Binding a bacterial cold shock domain with an antibody Fv

The surface covered by the binder is a patch of strands and neighbouring loops, rich in aromatic side chains, on a bacterial cold shock domain-containing protein. Every structure described here is a model, and every gain or loss of binding is a computational estimate rather than a measurement.

Target: MDKTAARGIVPGPSSGVIRSYTPQRPPFGGYITDDTSGKDLYVHKSAVVDAGVAGLEAGQRVTYSIVEDGFGGFKASGLAVGE

Starting Fv: VH: EVQLVESGGGLIQPGGSLRLSCAASGLTFSLDYLSWVRQAPGKGLEWVSVINNLGKANYADSVKGRFTISRDNSKNTLYLQMNSLRAEDTAVYYCARIYPGPTSWGQGTLVTVSS VL: DIQMTQSPSSLSASVGDRVTITCQASQDIDDDLNWYQQKPGKAPKLLIYDADDLDTGVPSRFSGSGSGTDFTFTISSLQPEDIATYYCQQAKKLPVTFGQGTRLEIK

Numbering is sequential along each chain. Binder residues are marked VH or VL, and unmarked residues belong to the target. Each step edits the template, meaning the best design so far.

Initially, VH Tyr99 in CDR-H3 lies against Tyr42, Asp69 and Phe71. The Phe71 ring also meets VH Tyr33, VH Ile98, VL Leu94 and VL Val96. Nearby, VH Pro100 and VH Pro102 cover the loop carrying Pro27 and Phe28, while VH Leu31 rests on Tyr31.

The first step pairs VH Tyr99→Ser with VH Pro102→Met, and affinity for the target will probably decrease. The variant cannot be placed with confidence, so its contacts are unknown. Serine is presumably too small to span Tyr42, Asp69 and Phe71, and methionine replaces the rigid ring that lay on Phe28.

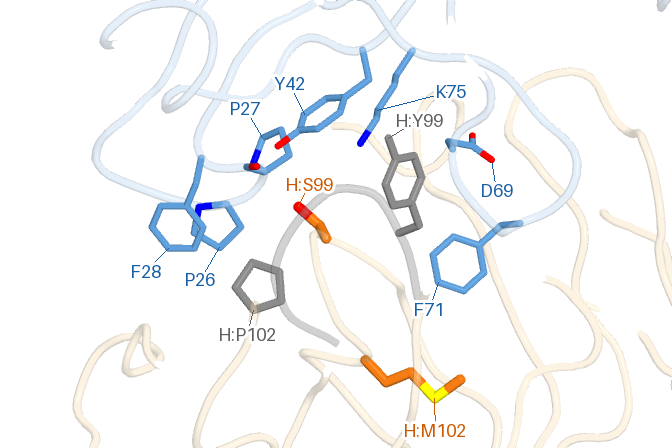
VH Tyr99→Ser and VH Pro102→Met on the template's pose near Phe28, Tyr42 and Phe71, with old side chains gray, new ones orange and target residues blue. The close-ups each come from a single predicted structure, whose polar contacts are dashed; a bond that most other predictions lack is treated as absent in the text.

What VH Leu31→Arg, VH Tyr99→Gln and VH Pro100→Tyr produce next is weaker predicted binding. The arginine keeps the CDR-H1 contact with Tyr31 and forms a salt bridge to Asp40, but approaches the like charge of Arg19. The pose shifts, VH Tyr100 meets His44, and VH Gln99 holds no lasting contact, so neither takes over the old packing on Phe71.

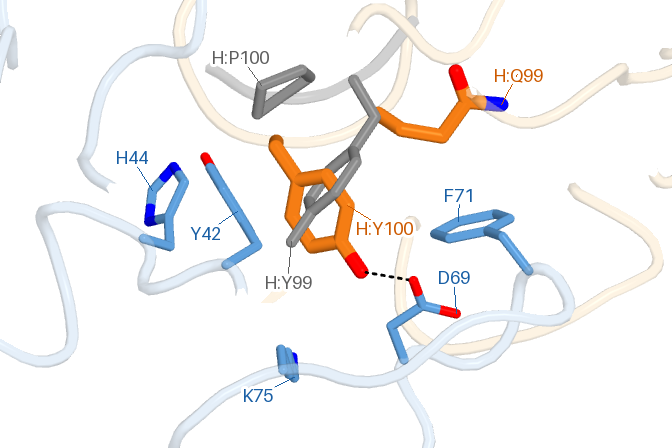
VH Pro100→Tyr and VH Tyr99→Gln near Tyr42, His44 and Phe71, with the template laid onto the new pose.

Versus the template, the variant with VH Leu54→Glu and VH Pro100→Tyr is probably the stronger binder. The pose shifts again, but now VH Tyr100 gives up proline's contact with Pro27 to lie against Tyr42, His44, Asp69 and Phe71, and hydrogen-bonds to Asp69. It appears to assume much of the role of VH Tyr99, which retains only Phe71. In CDR-H2, VH Glu54 only grazes Ile9 and Lys39, much as leucine did, though its charge complements the lysine. Both edits enter the template.

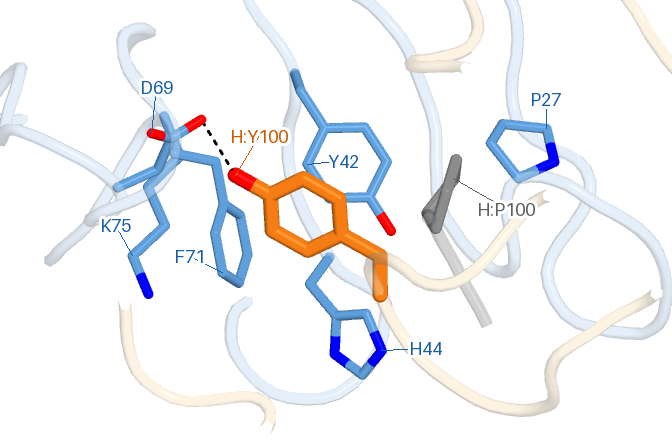
VH Pro100→Tyr near Tyr42, His44, Asp69 and Phe71, with the template laid onto the new pose.

With VH Tyr99→Phe, VH Tyr100→Pro, VH Thr103→Phe and VL Asp55→Glu, the binder is predicted to grip the target more tightly. The restored proline returns to Pro27 and Tyr42, VH Phe99 spans Tyr42, Asp69 and Phe71, and VH Ile98 regains Phe71. Peripheral contacts with Pro26 and Phe28 are lost, as is a hydrogen bond to Tyr31. Neither VH 103 nor VL 55 engages the target before or after. A well-seated phenyl ring may explain the gain, but no edit is isolated, and all four are carried forward.

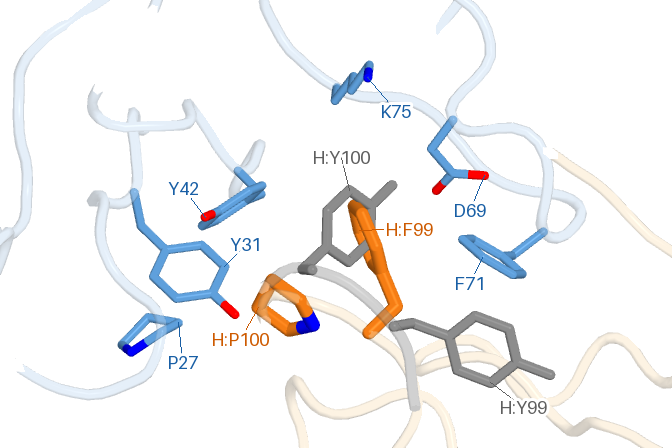
VH Tyr100→Pro and VH Tyr99→Phe near Pro27, Tyr42 and Phe71, with the template laid onto the new pose.

Against the target, VL Asp32→Glu, VL Lys92→Leu and VL Val96→Leu are expected to make for a better binder. In CDR-L3, VL Leu96 packs against Phe71 as valine did, and VL Leu92 adds a glancing contact with that ring to lysine's light touch on Asp69 and Gly70. VL 32 stays clear of the target. The contacts change little, although the leucines may enclose Phe71 more snugly. This variant becomes the template.

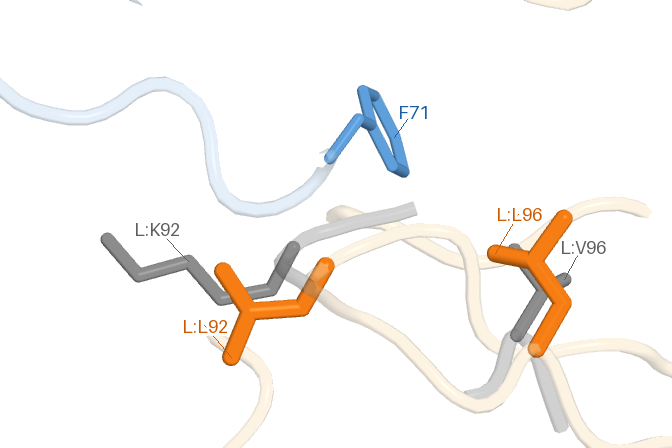
VL Lys92→Leu and VL Val96→Leu beside Phe71.

In the event of VH Tyr33→Phe, VH Arg97→Val and VH Phe99→Asn, affinity will probably fall sharply. No reliable pose emerges. Phenylalanine lacks the hydroxyl with which VH Tyr33 can hydrogen-bond to Asp69, and asparagine is a small, polar substitute for the central ring of CDR-H3. VH Arg97 only brushed Pro27, though it might also support its own loop.

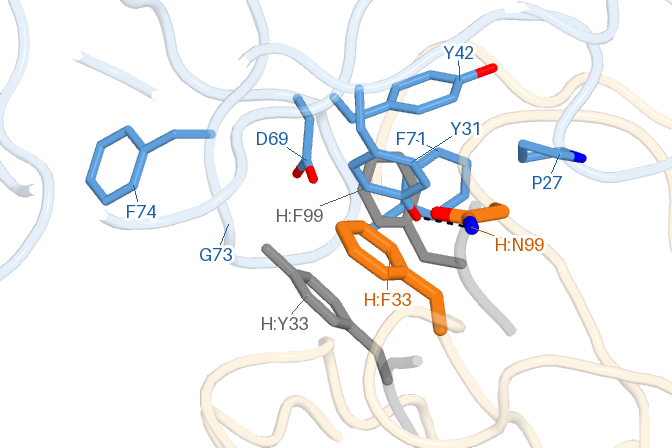
VH Phe99→Asn and VH Tyr33→Phe near Tyr42, Asp69 and Phe71.

The next step, VH Asp32→Asn with VL Tyr49→Gln, produces weaker binding in the model. The CDR-H1 aspartate lightly touched Tyr31 and the framework tyrosine lightly touched Phe28, whereas neither replacement keeps a steady contact. Such marginal losses do not clearly explain the result.

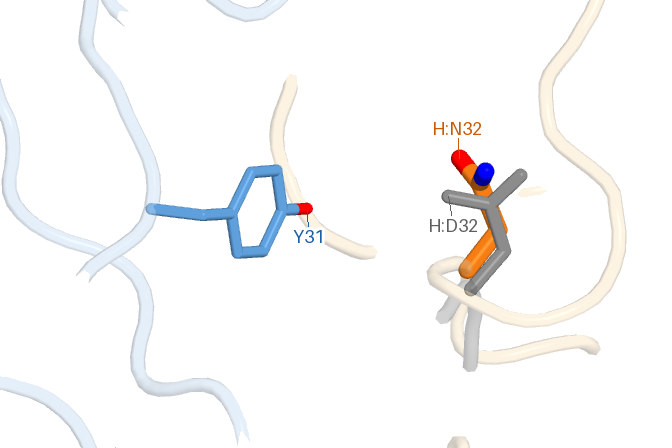
VH Asp32→Asn beside Tyr31.

Compared with the template, the variant carrying VH Glu54→Tyr, VH Phe99→Gly and VH Pro102→Val is probably the weaker binder. In the current template VH Glu54 forms a salt bridge with Lys39. Tyrosine packs against Ile9 and Lys39 but cannot pair charges. Glycine loses all the contacts of VH Phe99, and valine lies on Pro26 instead of Phe28. New contacts from VH Leu31 to Arg19 and from VH Asn53 to the Asp40 backbone apparently do not compensate.

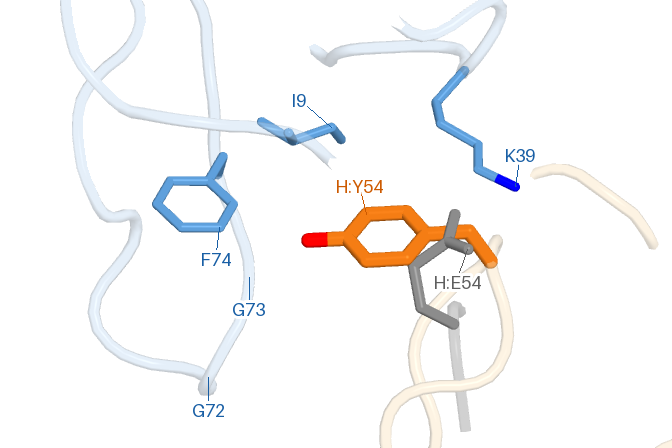
VH Glu54→Tyr near Ile9, Lys39 and Phe74.

The form bearing VH Tyr33→Arg, VH Asn52→Ala, VH Phe99→Thr and VH Gly101→Pro is expected to grip far less tightly. Its position on the target is unresolved. Arginine could in principle pair with Asp69, but two rings that met Phe71 are gone, along with the asparagine that hydrogen-bonded to the Gly72 backbone. Proline may also strain CDR-H3 where glycine grazed Pro27.

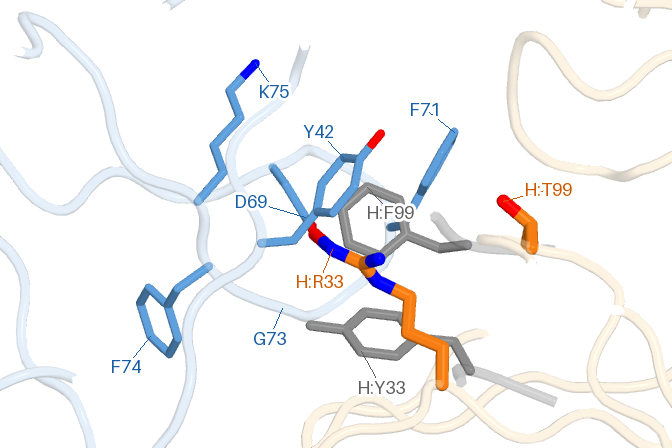
VH Tyr33→Arg and VH Phe99→Thr near Tyr42, Asp69 and Phe71.

VH Leu31→Phe, VH Pro100→Trp and VL Leu96→Thr together make for a much worse predicted binder. Again the model offers no dependable pose. Larger rings replace the side chains on Tyr31 and on Pro27 and Tyr42, while a smaller, polar residue faces Phe71. Bulk at VH 100 is not a sufficient explanation, since an earlier template accommodated tyrosine there by shifting.

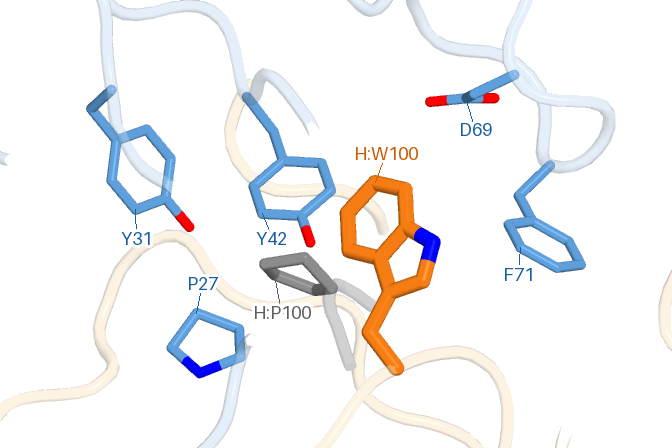
VH Pro100→Trp near Pro27 and Tyr42, with the variant laid onto the template's pose.

With VH Pro100→Leu and VL Leu94→Phe, affinity will probably drop steeply. The binder has no well-defined placement. Leucine gives up the backbone constraint of the proline on Pro27 and Tyr42. VL Leu94 packed against Phe71 while its backbone hydrogen-bonded to that of Gly70, and a larger ring might disturb that close approach.

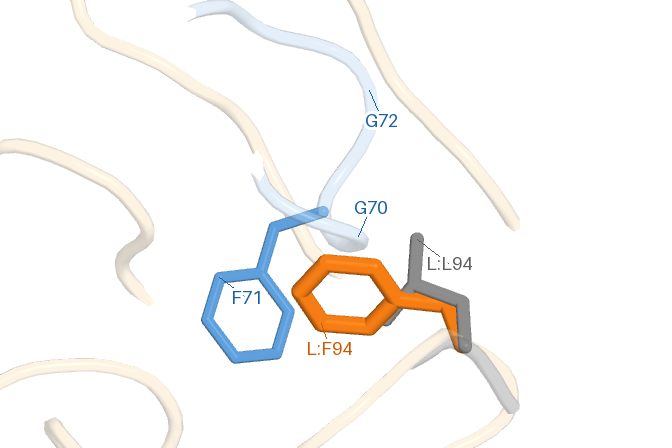
VL Leu94→Phe beside Gly70, Phe71 and Gly72, with the variant laid onto the template's pose.

What VH Glu54→Trp, VH Arg97→Asn, VH Phe99→Arg and VL Ala91→Phe produce is much weaker computed binding. Tryptophan lies on Lys39 and Phe74 without the salt bridge, VH Asn97 leaves Pro27, and VH Arg99 keeps only Tyr42. VL Phe91 merely skims Phe71, as alanine did. The pose shifts, separating VH Pro102 from Phe28. New contacts from VH Phe103 to Pro26 and a salt bridge from VL Asp53 to Lys45 seem poor substitutes for the central packing.

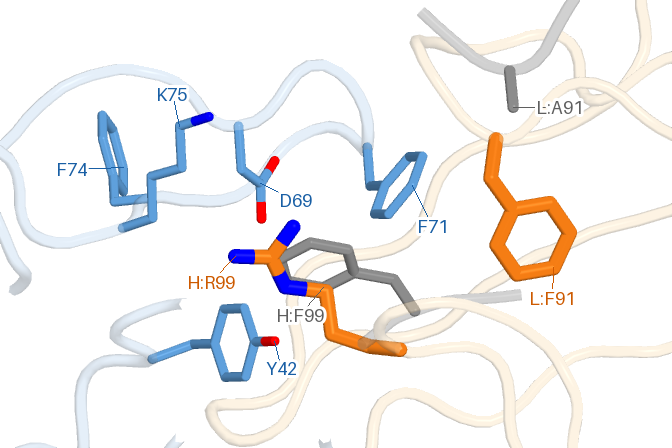
VH Phe99→Arg and VL Ala91→Phe near Tyr42, Asp69 and Phe71.

Versus the template, the variant with VH Phe99→Tyr and VL Leu92→Lys, which restores two starting residues, is probably the weaker binder. Tyrosine meets the same Tyr42, Asp69 and Phe71 as phenylalanine, while lysine loses the faint touch on Phe71. The less polar pair seems to suit this site, although the contacts cannot say which member matters.

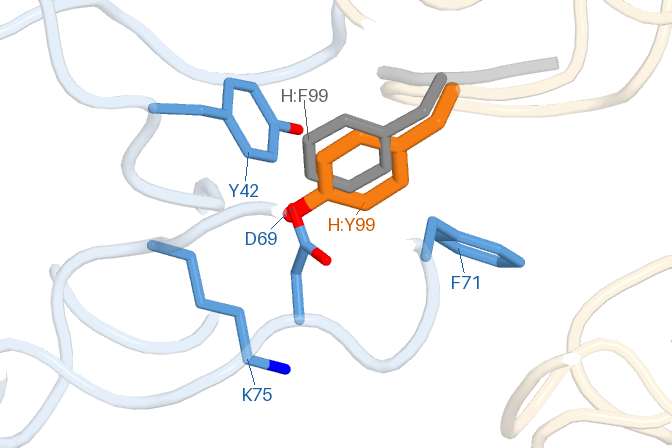
VH Phe99→Tyr near Tyr42, Asp69, Phe71 and Lys75.

The VH Phe99→Thr and VL Leu96→Ile form of the binder is modelled as gripping much less tightly. Isoleucine still packs against Phe71, but threonine has no persistent contact with the target, and VH Glu54 no longer packs on Lys39. The missing ring is the likelier cause, though the edits are not tested separately.

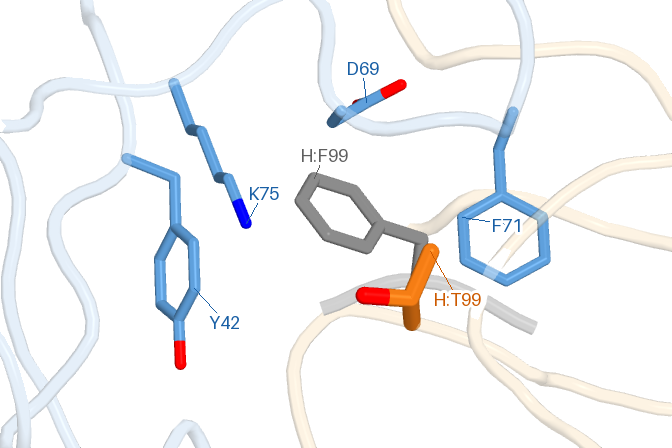
VH Phe99→Thr near Tyr42, Asp69 and Phe71.

Against the target, VH Tyr33→His, VH Lys56→Gln and VH Phe99→Trp are predicted to make for a far worse binder. Histidine keeps the hydrogen bond to Asp69 and the contact with Phe71, but no longer packs against Asp69. VH 56 stays at the fringe of Gly72, and tryptophan adds Lys75 to phenylalanine's contacts. Changes this modest do not explain so large a loss, though the two rings may fit less well together.

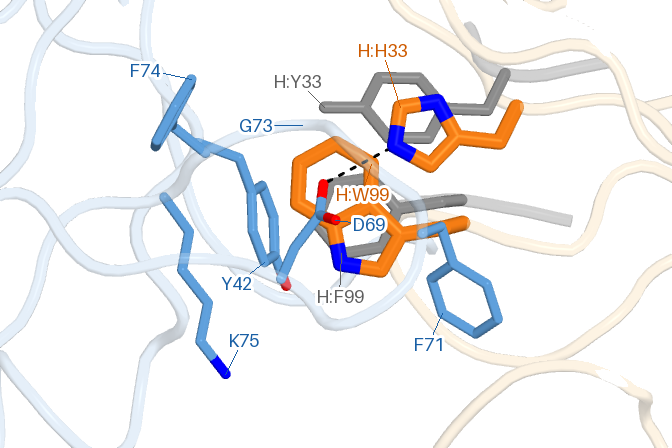
VH Phe99→Trp and VH Tyr33→His near Tyr42, Asp69, Phe71 and Lys75.

In the event of VH Leu31→Asn, VH Glu54→Phe and VL Leu96→Ile, affinity will probably decrease. Asparagine still meets Tyr31, albeit with a more polar surface, and isoleucine still meets Phe71. Phenylalanine packs against Ile9 and Lys39 at the cost of the salt bridge, which is the most visible loss.

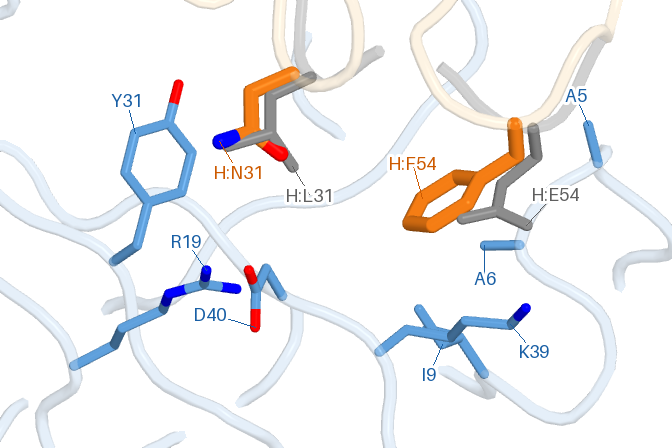
VH Glu54→Phe and VH Leu31→Asn near Ile9, Tyr31 and Lys39.

The best design is therefore the template from the fifth step, which has a confidently modelled interface and is predicted to bind far better than the starting Fv. It carries VH Leu54→Glu, Tyr99→Phe and Thr103→Phe, with VL Asp32→Glu, Asp55→Glu, Lys92→Leu and Val96→Leu.

Final Fv: VH: EVQLVESGGGLIQPGGSLRLSCAASGLTFSLDYLSWVRQAPGKGLEWVSVINNEGKANYADSVKGRFTISRDNSKNTLYLQMNSLRAEDTAVYYCARIFPGPFSWGQGTLVTVSS VL: DIQMTQSPSSLSASVGDRVTITCQASQDIDDELNWYQQKPGKAPKLLIYDADDLETGVPSRFSGSGSGTDFTFTISSLQPEDIATYYCQQALKLPLTFGQGTRLEIK

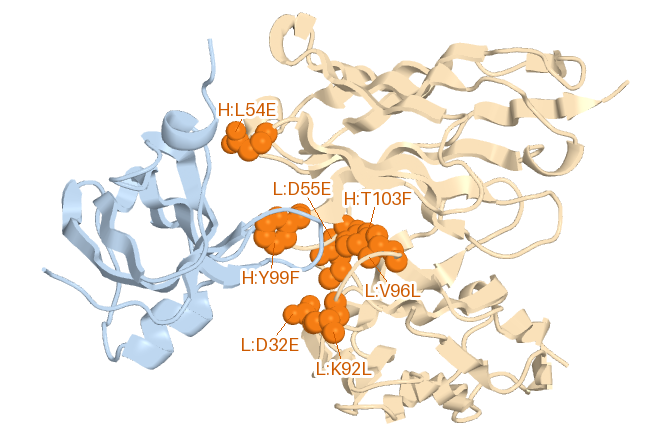
The whole final complex, with the target pale blue, the binder pale orange and side chains that differ from the start as orange spheres.

The predictions favor a binder that surrounds Phe71 with aromatic and aliphatic side chains: phenylalanine at VH 99, which also reaches Tyr42 and Asp69, tyrosine at VH 33, and leucines at VL 94 and VL 96, with another nearby at VL 92. They favor hydrogen bonds from VH Tyr33 to Asp69 and from VH Asn52 and VL Leu94 to the backbone on either side of Phe71. Further out, they favor prolines at VH 100 and VH 102 over Pro27 and Phe28, leucine at VH 31 on Tyr31, and glutamate at VH 54 facing Lys39. Because the edits came in groups, these preferences remain inferences. The main thing to avoid is a small, polar or charged replacement for the ring at VH 99. Tryptophan there, aromatics at VH 54 and substitutions of VH Tyr33 likewise appear only in variants predicted to bind more weakly.